# Interface edits in a minibinder against structural protein P5

Target, structural protein P5: MTAIQETRGIRNNNPGNIRHGDDWNGLAEKQPDASFCTFTEPRWGIRALAKTLLTYQRRRGIHTVRGIISRWAPPSENDTHSYIHHVAHFVGVDADETIRVEDHLFPLVSAIILHENGNNPYSNETILEAIRMARG

Starting minibinder: MRLSKEEKEKIVESIKKDLEELKKKHKGGPSDFEELKKEIRKFIKKNFPKRLVKPMINVFYQQLDYIFSGNKTPDEAFDDLLKMGKAIVEIYL

Backbone model:
Amino acid sequence: MTAIQETRGIRNNNPGNIRHGDDWNGLAEKQPDASFCTFTEPRWGIRALAKTLLTYQRRRGIHTVRGIISRWAPPSENDTHSYIHHVAHFVGVDADETIRVEDHLFPLVSAIILHENGNNPYSNETILEAIRMARG
Amino acid sequence: MRLSKEEKEKIVESIKKDLEELKKKHKGGPSDFEELKKEIRKFIKKNFPKRLVKPMINVFYQQLDYIFSGNKTPDEAFDDLLKMGKAIVEIYL
Repeated sequence: MTAIQETRGIRNNNPGNIRHGDDWNGLAEKQPDASFCTFTEPRWGIRALAKTLLTYQRRRGIHTVRGIISRWAPPSENDTHSYIHHVAHFVGVDADETIRVEDHLFPLVSAIILHENGNNPYSNETILEAIRMARG
Repeated sequence: MRLSKEEKEKIVESIKKDLEELKKKHKGGPSDFEELKKEIRKFIKKNFPKRLVKPMINVFYQQLDYIFSGNKTPDEAFDDLLKMGKAIVEIYL
């Protein structure tokens, strides 16, 4: 890691900034951030992000980037329009195009990490392993 | 059903062969990023099922960006494309 400041999400091994409440695999024993979970390793935080996206489709029938990001980062708390645009552009789909979330997990997770943290310090192998863990 | 171990191995070998050819073609460094993007899109369409082509295109393009930004050598970038391709086969197929 460079001498340059890490983001909160990267420090917490939680690059999706998942809030407390659920009993995720890989949660650290100590939880130093009052708002966001701390995981023992990046793969666990990335898995939680991927699982959340899969749950949106399975439980809520959400099948578009607009729908995913509107639920993930609601307008009351975020610049959701810009977020939707960033993710749709990164994934290479129209924001309202129906997608299979499980096929798009890799670019979706990558785009969210980049947006949330301003960079993506994780190897593609780390992200893909976390996705494997989330899928089953 | 997922592909058999044997079927996955055939795809991985095709990925290796195709990426080695692209790496050799561009051993002095690619001079035209848009042409290399077209070649990578063709590589993805050849080696991956149709449902995965669109999701994977931009992630593969990012590895090419590292070459042109000077963050990776062509060898490093093509090695990472191979690792990524193998992982996608294992995870998605």

All structures and binding outcomes described here were predicted by computation, and none was measured in an experiment.

## R2→E + P55→A + M84→V

The first variant changed binder R2, a loop residue near the like charge of target R135; P55, which rested on target D103 and H104 from helix 3; and M84, which met target F106 and N124 from helix 4. The result was a large predicted loss, and no reliable binding pose emerged. Reduced packing at positions 55 and 84 may have outweighed any relief of charge repulsion, although the effects could not be separated.

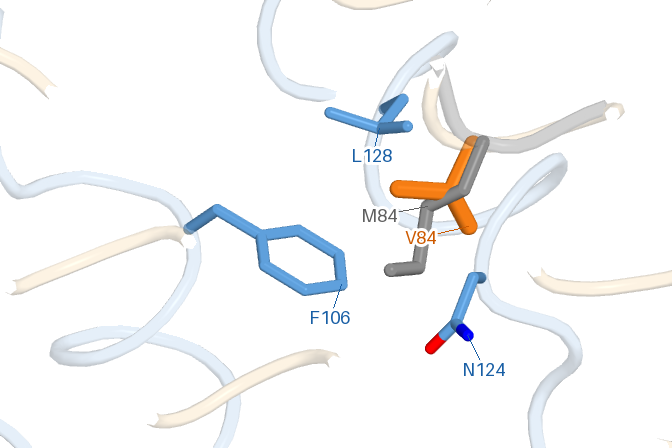
The M84→V site, with the old side chain in gray, the new one in orange and target F106, N124 and L128 in blue. These views use one predicted model apiece and draw its polar contacts as dashes; the description keeps to bonds found in a majority of the models.

## K54→Y + I91→E + Y92→R

Binder K54, in helix 3, lay against target V93 and formed a salt bridge with E97. In helix 4, I91 contacted target L128 and R132, and Y92 contacted target D103 and R135. Replacing all three ranked far worse than the parent sequence and left the binder's placement uncertain. Plausibly, it was costly to remove an ion pair while also putting charges where uncharged side chains had packed.

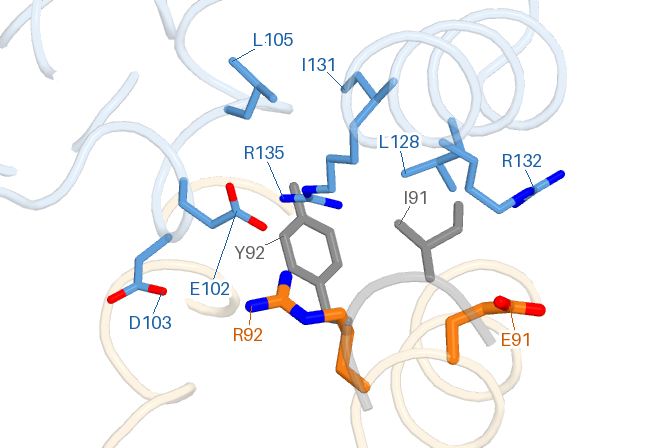
Y92→R and I91→E, with target residues including D103, L128, R132 and R135.

## K54→V

This edit exchanged only binder K54, the partner of target V93 and E97, for a short, branched side chain. The variant came out behind in the prediction, without a dependable pose. Valine cannot form a salt bridge and is less favorable in a helix than lysine, either of which could account for the loss.

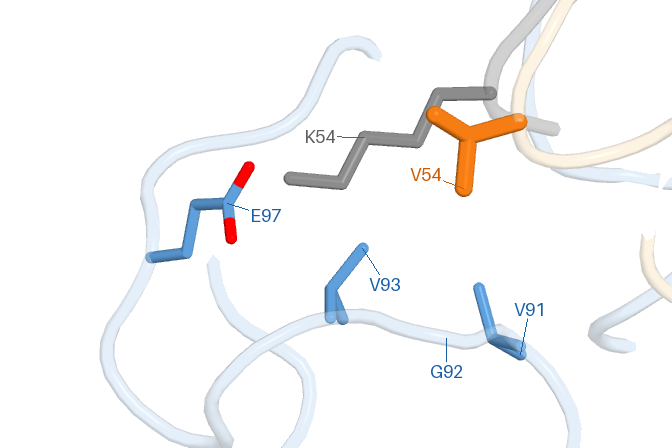
K54→V laid onto the parent's pose, beside target V91, G92, V93 and E97.

## L52→K + K54→F + V59→E

Three residues of binder helix 3 changed together: L52, which touched target D103; K54, which engaged target V93 and E97; and V59, which sat against target F106 and P107. The combination was expected to reduce affinity sharply, and the complex could not be modelled with confidence. Burying a carboxylate against phenylalanine and proline is a likely penalty, but the other two edits may have contributed.

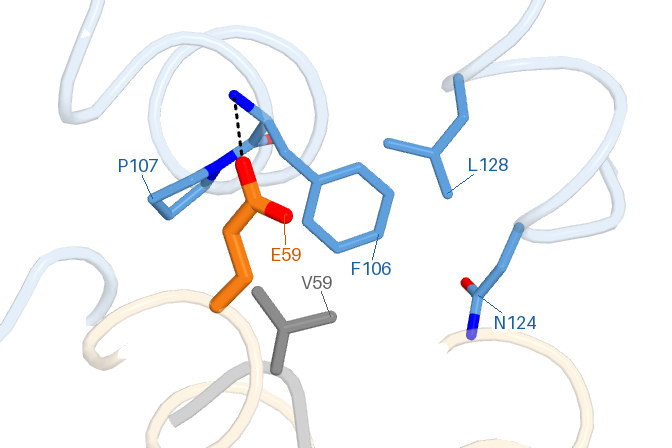
V59→E, with target F106, P107, N124 and L128.

## R51→K

Binder R51, in helix 3, leaned on target D103 and formed a salt bridge with it, close to the positive charge of target R100. With lysine in its place, the design ranked far worse. No trustworthy pose was obtained, but since the charge was unchanged, the result suggests that the reach or hydrogen-bonding geometry of arginine mattered.

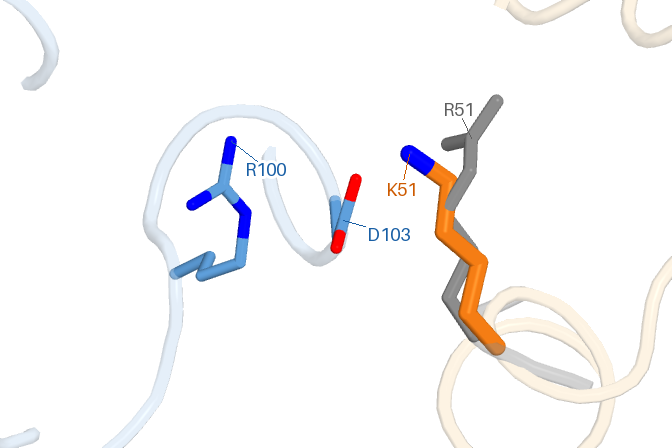
R51→K beside target R100 and D103.

## F33→K

F33, in binder helix 2, had no persistent contact with the target. Changing it to lysine produced a large predicted gain, and this variant replaced the starting design as the parent sequence. K33 likewise made no lasting contact, although binder V59 now also reached target F90. The contacts do not readily explain so large an effect, which may have arisen indirectly through the binder's fold or surface polarity.

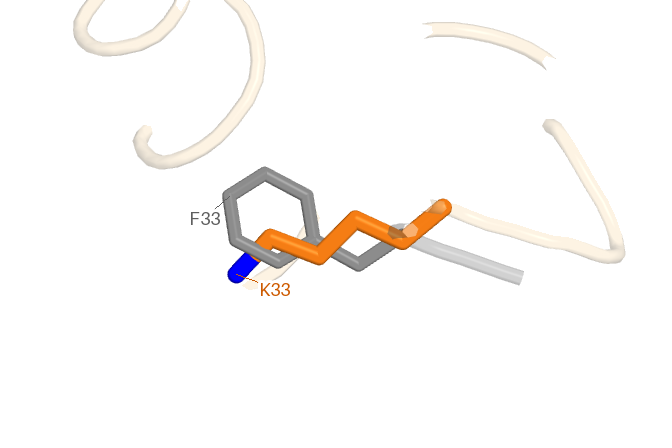
F33→K, with no target residue near enough to be drawn.

## P55→G

Glycine replaced binder P55, whose ring lay against target D103 and H104. The variant fell far behind the parent sequence in the prediction. G55 only grazed target V91 and P107. Elsewhere, binder Y92 lost a hydrogen bond to the backbone of target E102, while I88 gained packing against target F106 and L128 and R51 moved away from target R100. Glycine probably left a gap at the interface and made helix 3 more flexible.

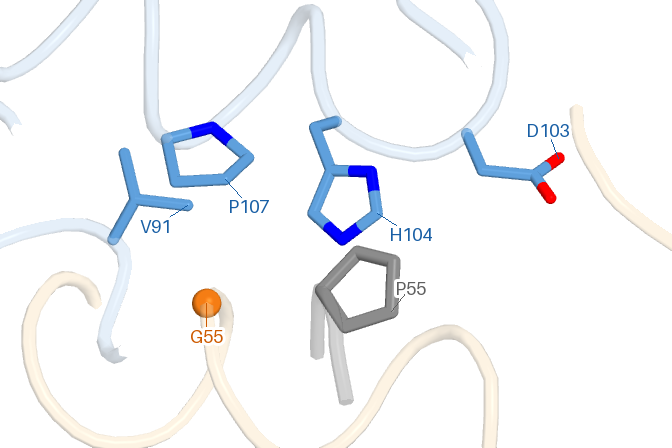
P55→G, with target V91, D103, H104 and P107.

## A87→M

Binder A87, in helix 4, touched only target L128. Lengthening it to methionine was expected to enhance affinity, and the edit joined F33→K in the parent sequence. M87 spanned target E125, L128 and E129, and the neighboring binder I88 picked up target F106. The flexible, nonpolar side chain appeared to fill space that alanine had left open, perhaps using the aliphatic parts of the glutamates as a packing surface.

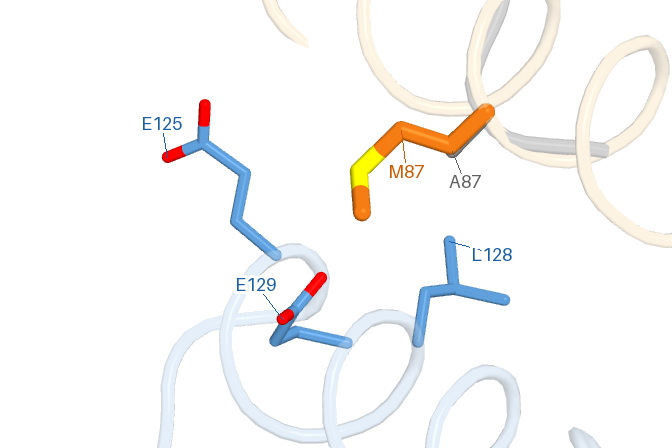
A87→M, with target E125, L128 and E129.

## P55→G in the M87 background

In the updated parent sequence, binder P55 contacted target D103, H104 and P107, and it was again changed to glycine. A large predicted loss followed. G55 made only glancing contact with target V91, H104 and P107. Binder K83 gained contact with target E125, but the hydrogen bond from binder Y92 to target E102 disappeared once more. The added packing in helix 4 evidently did not make the proline ring dispensable.

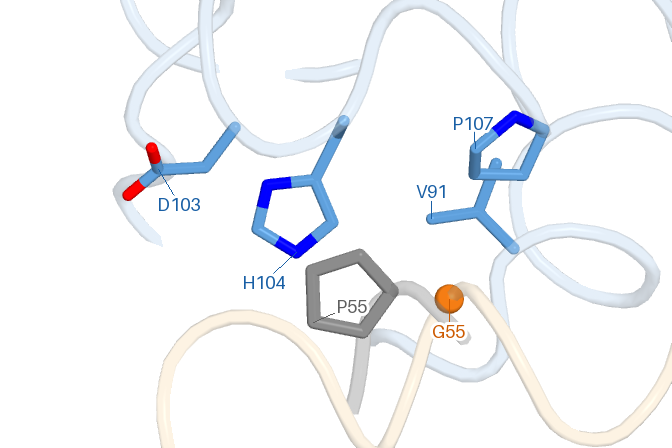
P55→G among target V91, D103, H104 and P107.

## L52→H

Binder L52, which rested against target D103, was changed to histidine. This variant ranked far worse. H52 scarcely reached D103, and binder R51 also stopped packing against that residue, although binder N58 gained packing with target F90. Leucine may help seat this end of helix 3 in a way that a flat, more polar ring could not.

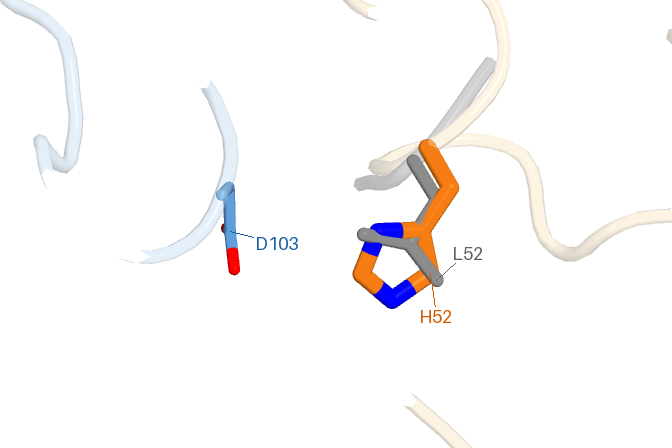
L52→H beside target D103.

## M87→N + I88→L + Y92→H

These edits all fell in binder helix 4. M87 had covered target E125, L128 and E129, and I88 had met target F106 and L128. Y92 had contacted target E102, D103 and R135, with a hydrogen bond to the E102 backbone. The prediction put the variant far behind and gave no well-defined pose. Smaller, more polar residues at 87 and 92, with altered branching at 88, may together have eroded the helix's nonpolar face.

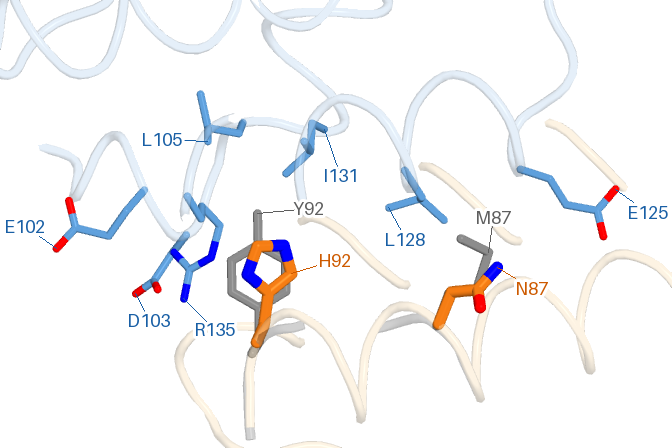
Y92→H and M87→N laid onto the parent's pose, with target residues including E102, D103, E125, L128 and R135.

## N71→K

N71, in a binder loop with no consistent target contact, was replaced by lysine. The edit brought a large predicted loss. K71 did not engage the target either, and no contacts changed elsewhere, so the interface offered no explanation.

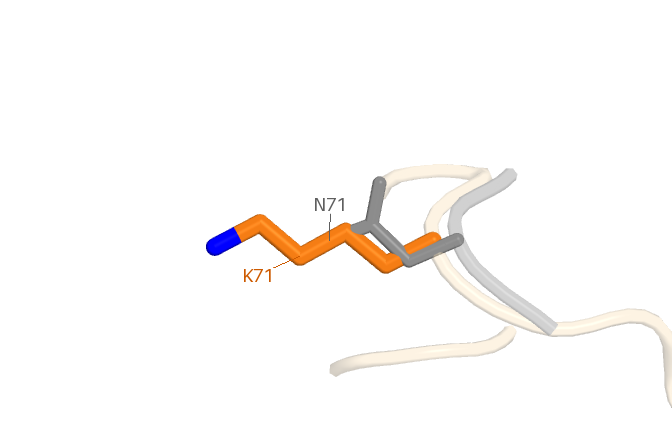
N71→K, with no target residue close enough to appear.

## N58→A

Binder N58, in helix 3, formed a hydrogen bond with the backbone of target F90. The alanine variant ranked about level with the parent sequence, which was retained. A58 nestled against target V91 and P107, while binder V59 lost contact with target F90 and binder M87 with target E129. New nonpolar packing may have offset these losses and the missing hydrogen bond.

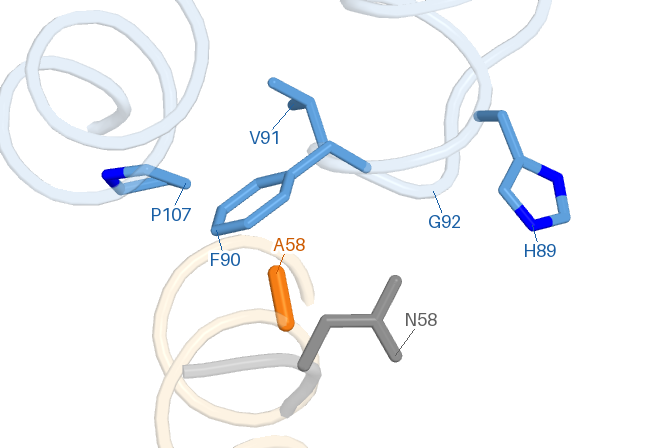
N58→A, with target H89, F90, V91, G92 and P107.

## R51→V + I91→F + Y92→K

This variant altered binder R51, the salt-bridge partner of target D103, and Y92, which lay against target E102, D103 and R135. It also changed binder I91, which touched target L128, R132 and R135 and hydrogen-bonded to R135 through its own backbone. Affinity was expected to fall steeply, and the binding arrangement was unresolved. The missing salt bridge, a bulkier residue at 91 and the loss of the ring at 92 were all possible causes.

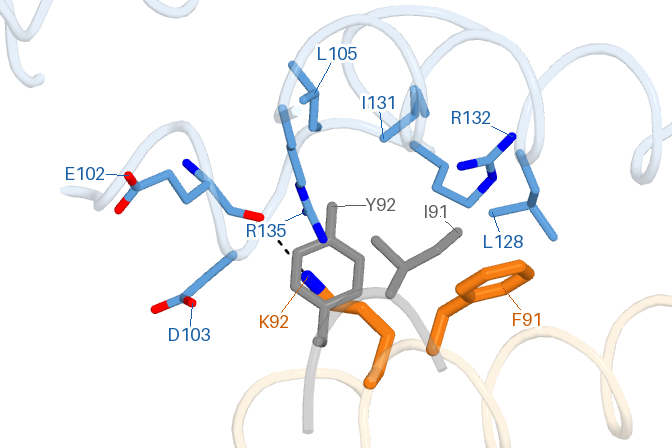
Y92→K and I91→F, with target residues including E102, D103, L128, R132 and R135.

## R51→K in the K33 and M87 background

Lysine was again substituted for binder R51, which still packed and paired with target D103. The variant ranked worse than the parent sequence. K51 stayed in contact with D103 but formed no salt bridge, and it lay near the like charge of target R100. This supported the inference that arginine places its charge better for the aspartate.

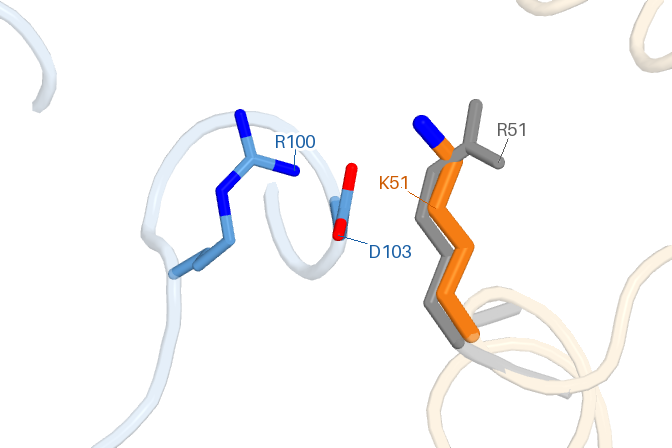
R51→K, with target D103 and R100.

## K83→A + I88→E + I91→T

In binder helix 4, K83 only brushed target E125, whereas I88 sat on target F106 and L128, and I91 on target L128, R132 and R135. Editing all three gave a large predicted loss, with no credible pose. Placing charged or polar groups against the target's hydrophobic F106 and L128 seems the likeliest cause, though none of these edits was tested alone.

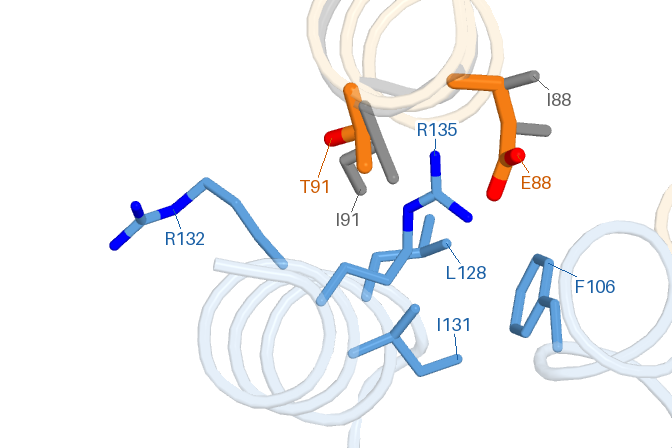
I91→T and I88→E laid onto the parent's pose, with target F106, L128, I131, R132 and R135.

## R51→L + Q63→M + Y92→R

Binder R51 had paired with target D103, Q63 in helix 3 had made marginal contact with target N124, and Y92 had engaged target E102, D103 and R135. The variant came out far behind in the prediction and could not be placed reliably on the target. Leucine cannot keep the salt bridge, and arginine at 92 may have been repelled by target R135. The effect of Q63→M remained unknown.

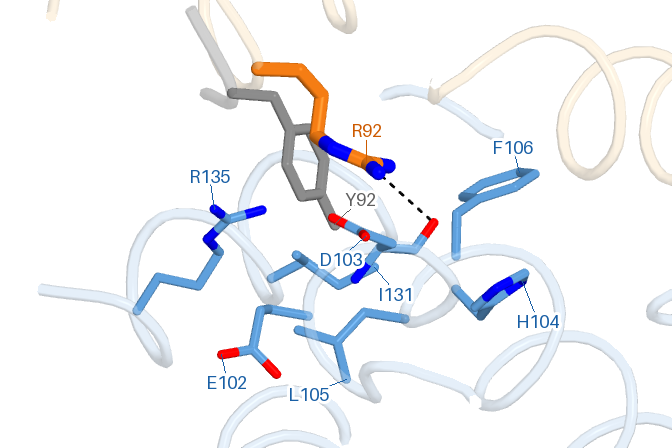
Y92→R, with target residues including E102, D103, F106 and R135.

## M56→L + N71→K + Y92→F

Neither binder M56, in helix 3, nor the loop residue N71 held a stable target contact in the parent sequence. Binder Y92 lay against target E102, D103 and R135 and hydrogen-bonded to the E102 backbone. Together the three edits ranked better, and all were carried forward.

L56 lightly touched target F106, K71 remained without a lasting contact, and F92 retained only the packing on target R135. Binder K83 now packed against target E125 and formed a salt bridge with it, although binder D80 also approached that like charge and binder I91 stopped packing on target R135. A small shift of helix 4 may have favored the new ion pair. No single edit can take the credit, and the large loss predicted for N71→K alone suggests that its effect either depended on context or was outweighed here.

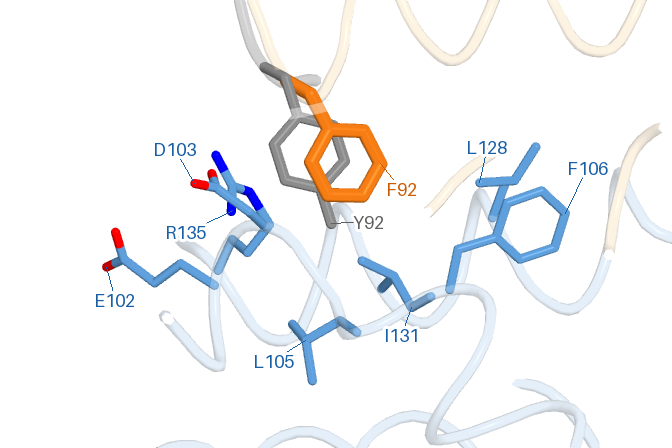
Y92→F, with target residues including E102, D103, F106 and R135.

## The design carrying F33→K + M56→L + N71→K + A87→M + Y92→F

This last variant was the best overall, ranking far better than the starting design and having a confidently predicted interface.

Final sequence: MRLSKEEKEKIVESIKKDLEELKKKHKGGPSDKEELKKEIRKFIKKNFPKRLVKPLINVFYQQLDYIFSGKKTPDEAFDDLLKMGKMIVEIFL

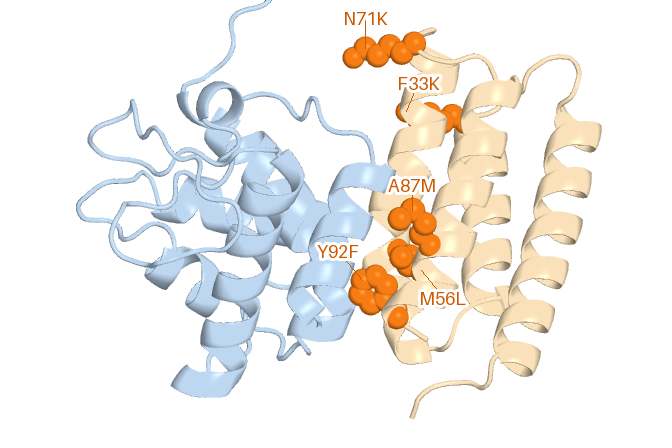
The whole final complex, with the target in pale blue, the binder in pale orange and side chains that differ from the start as orange spheres.

## What the predictions favored against P5

Binder helices 3 and 4 carried the modelled interface. In helix 3, single edits supported arginine at 51 and leucine at 52 against target D103, lysine at 54 to pair with target E97, and proline at 55 against target D103, H104 and P107. Position 58 accepted either asparagine or alanine. In helix 4, the predictions favored a long, nonpolar methionine over alanine at 87, reaching across target E125, L128 and E129.

Evidence from combined edits was less direct. It favored hydrophobic side chains at binder positions 59, 84, 88 and 91, covering target F90, F106, P107 and L128, and a phenylalanine or tyrosine ring at 92 beside target R135. Binder K83 supplied a further salt bridge, to target E125, in the best design. The predictions disfavored lysine at 51, histidine at 52, valine at 54, glycine at 55, and combinations that put charged or polar groups on the binder's nonpolar face. Binder positions 33 and 71 both moved the ranking strongly without steady target contact, so edits outside the interface should not be assumed neutral.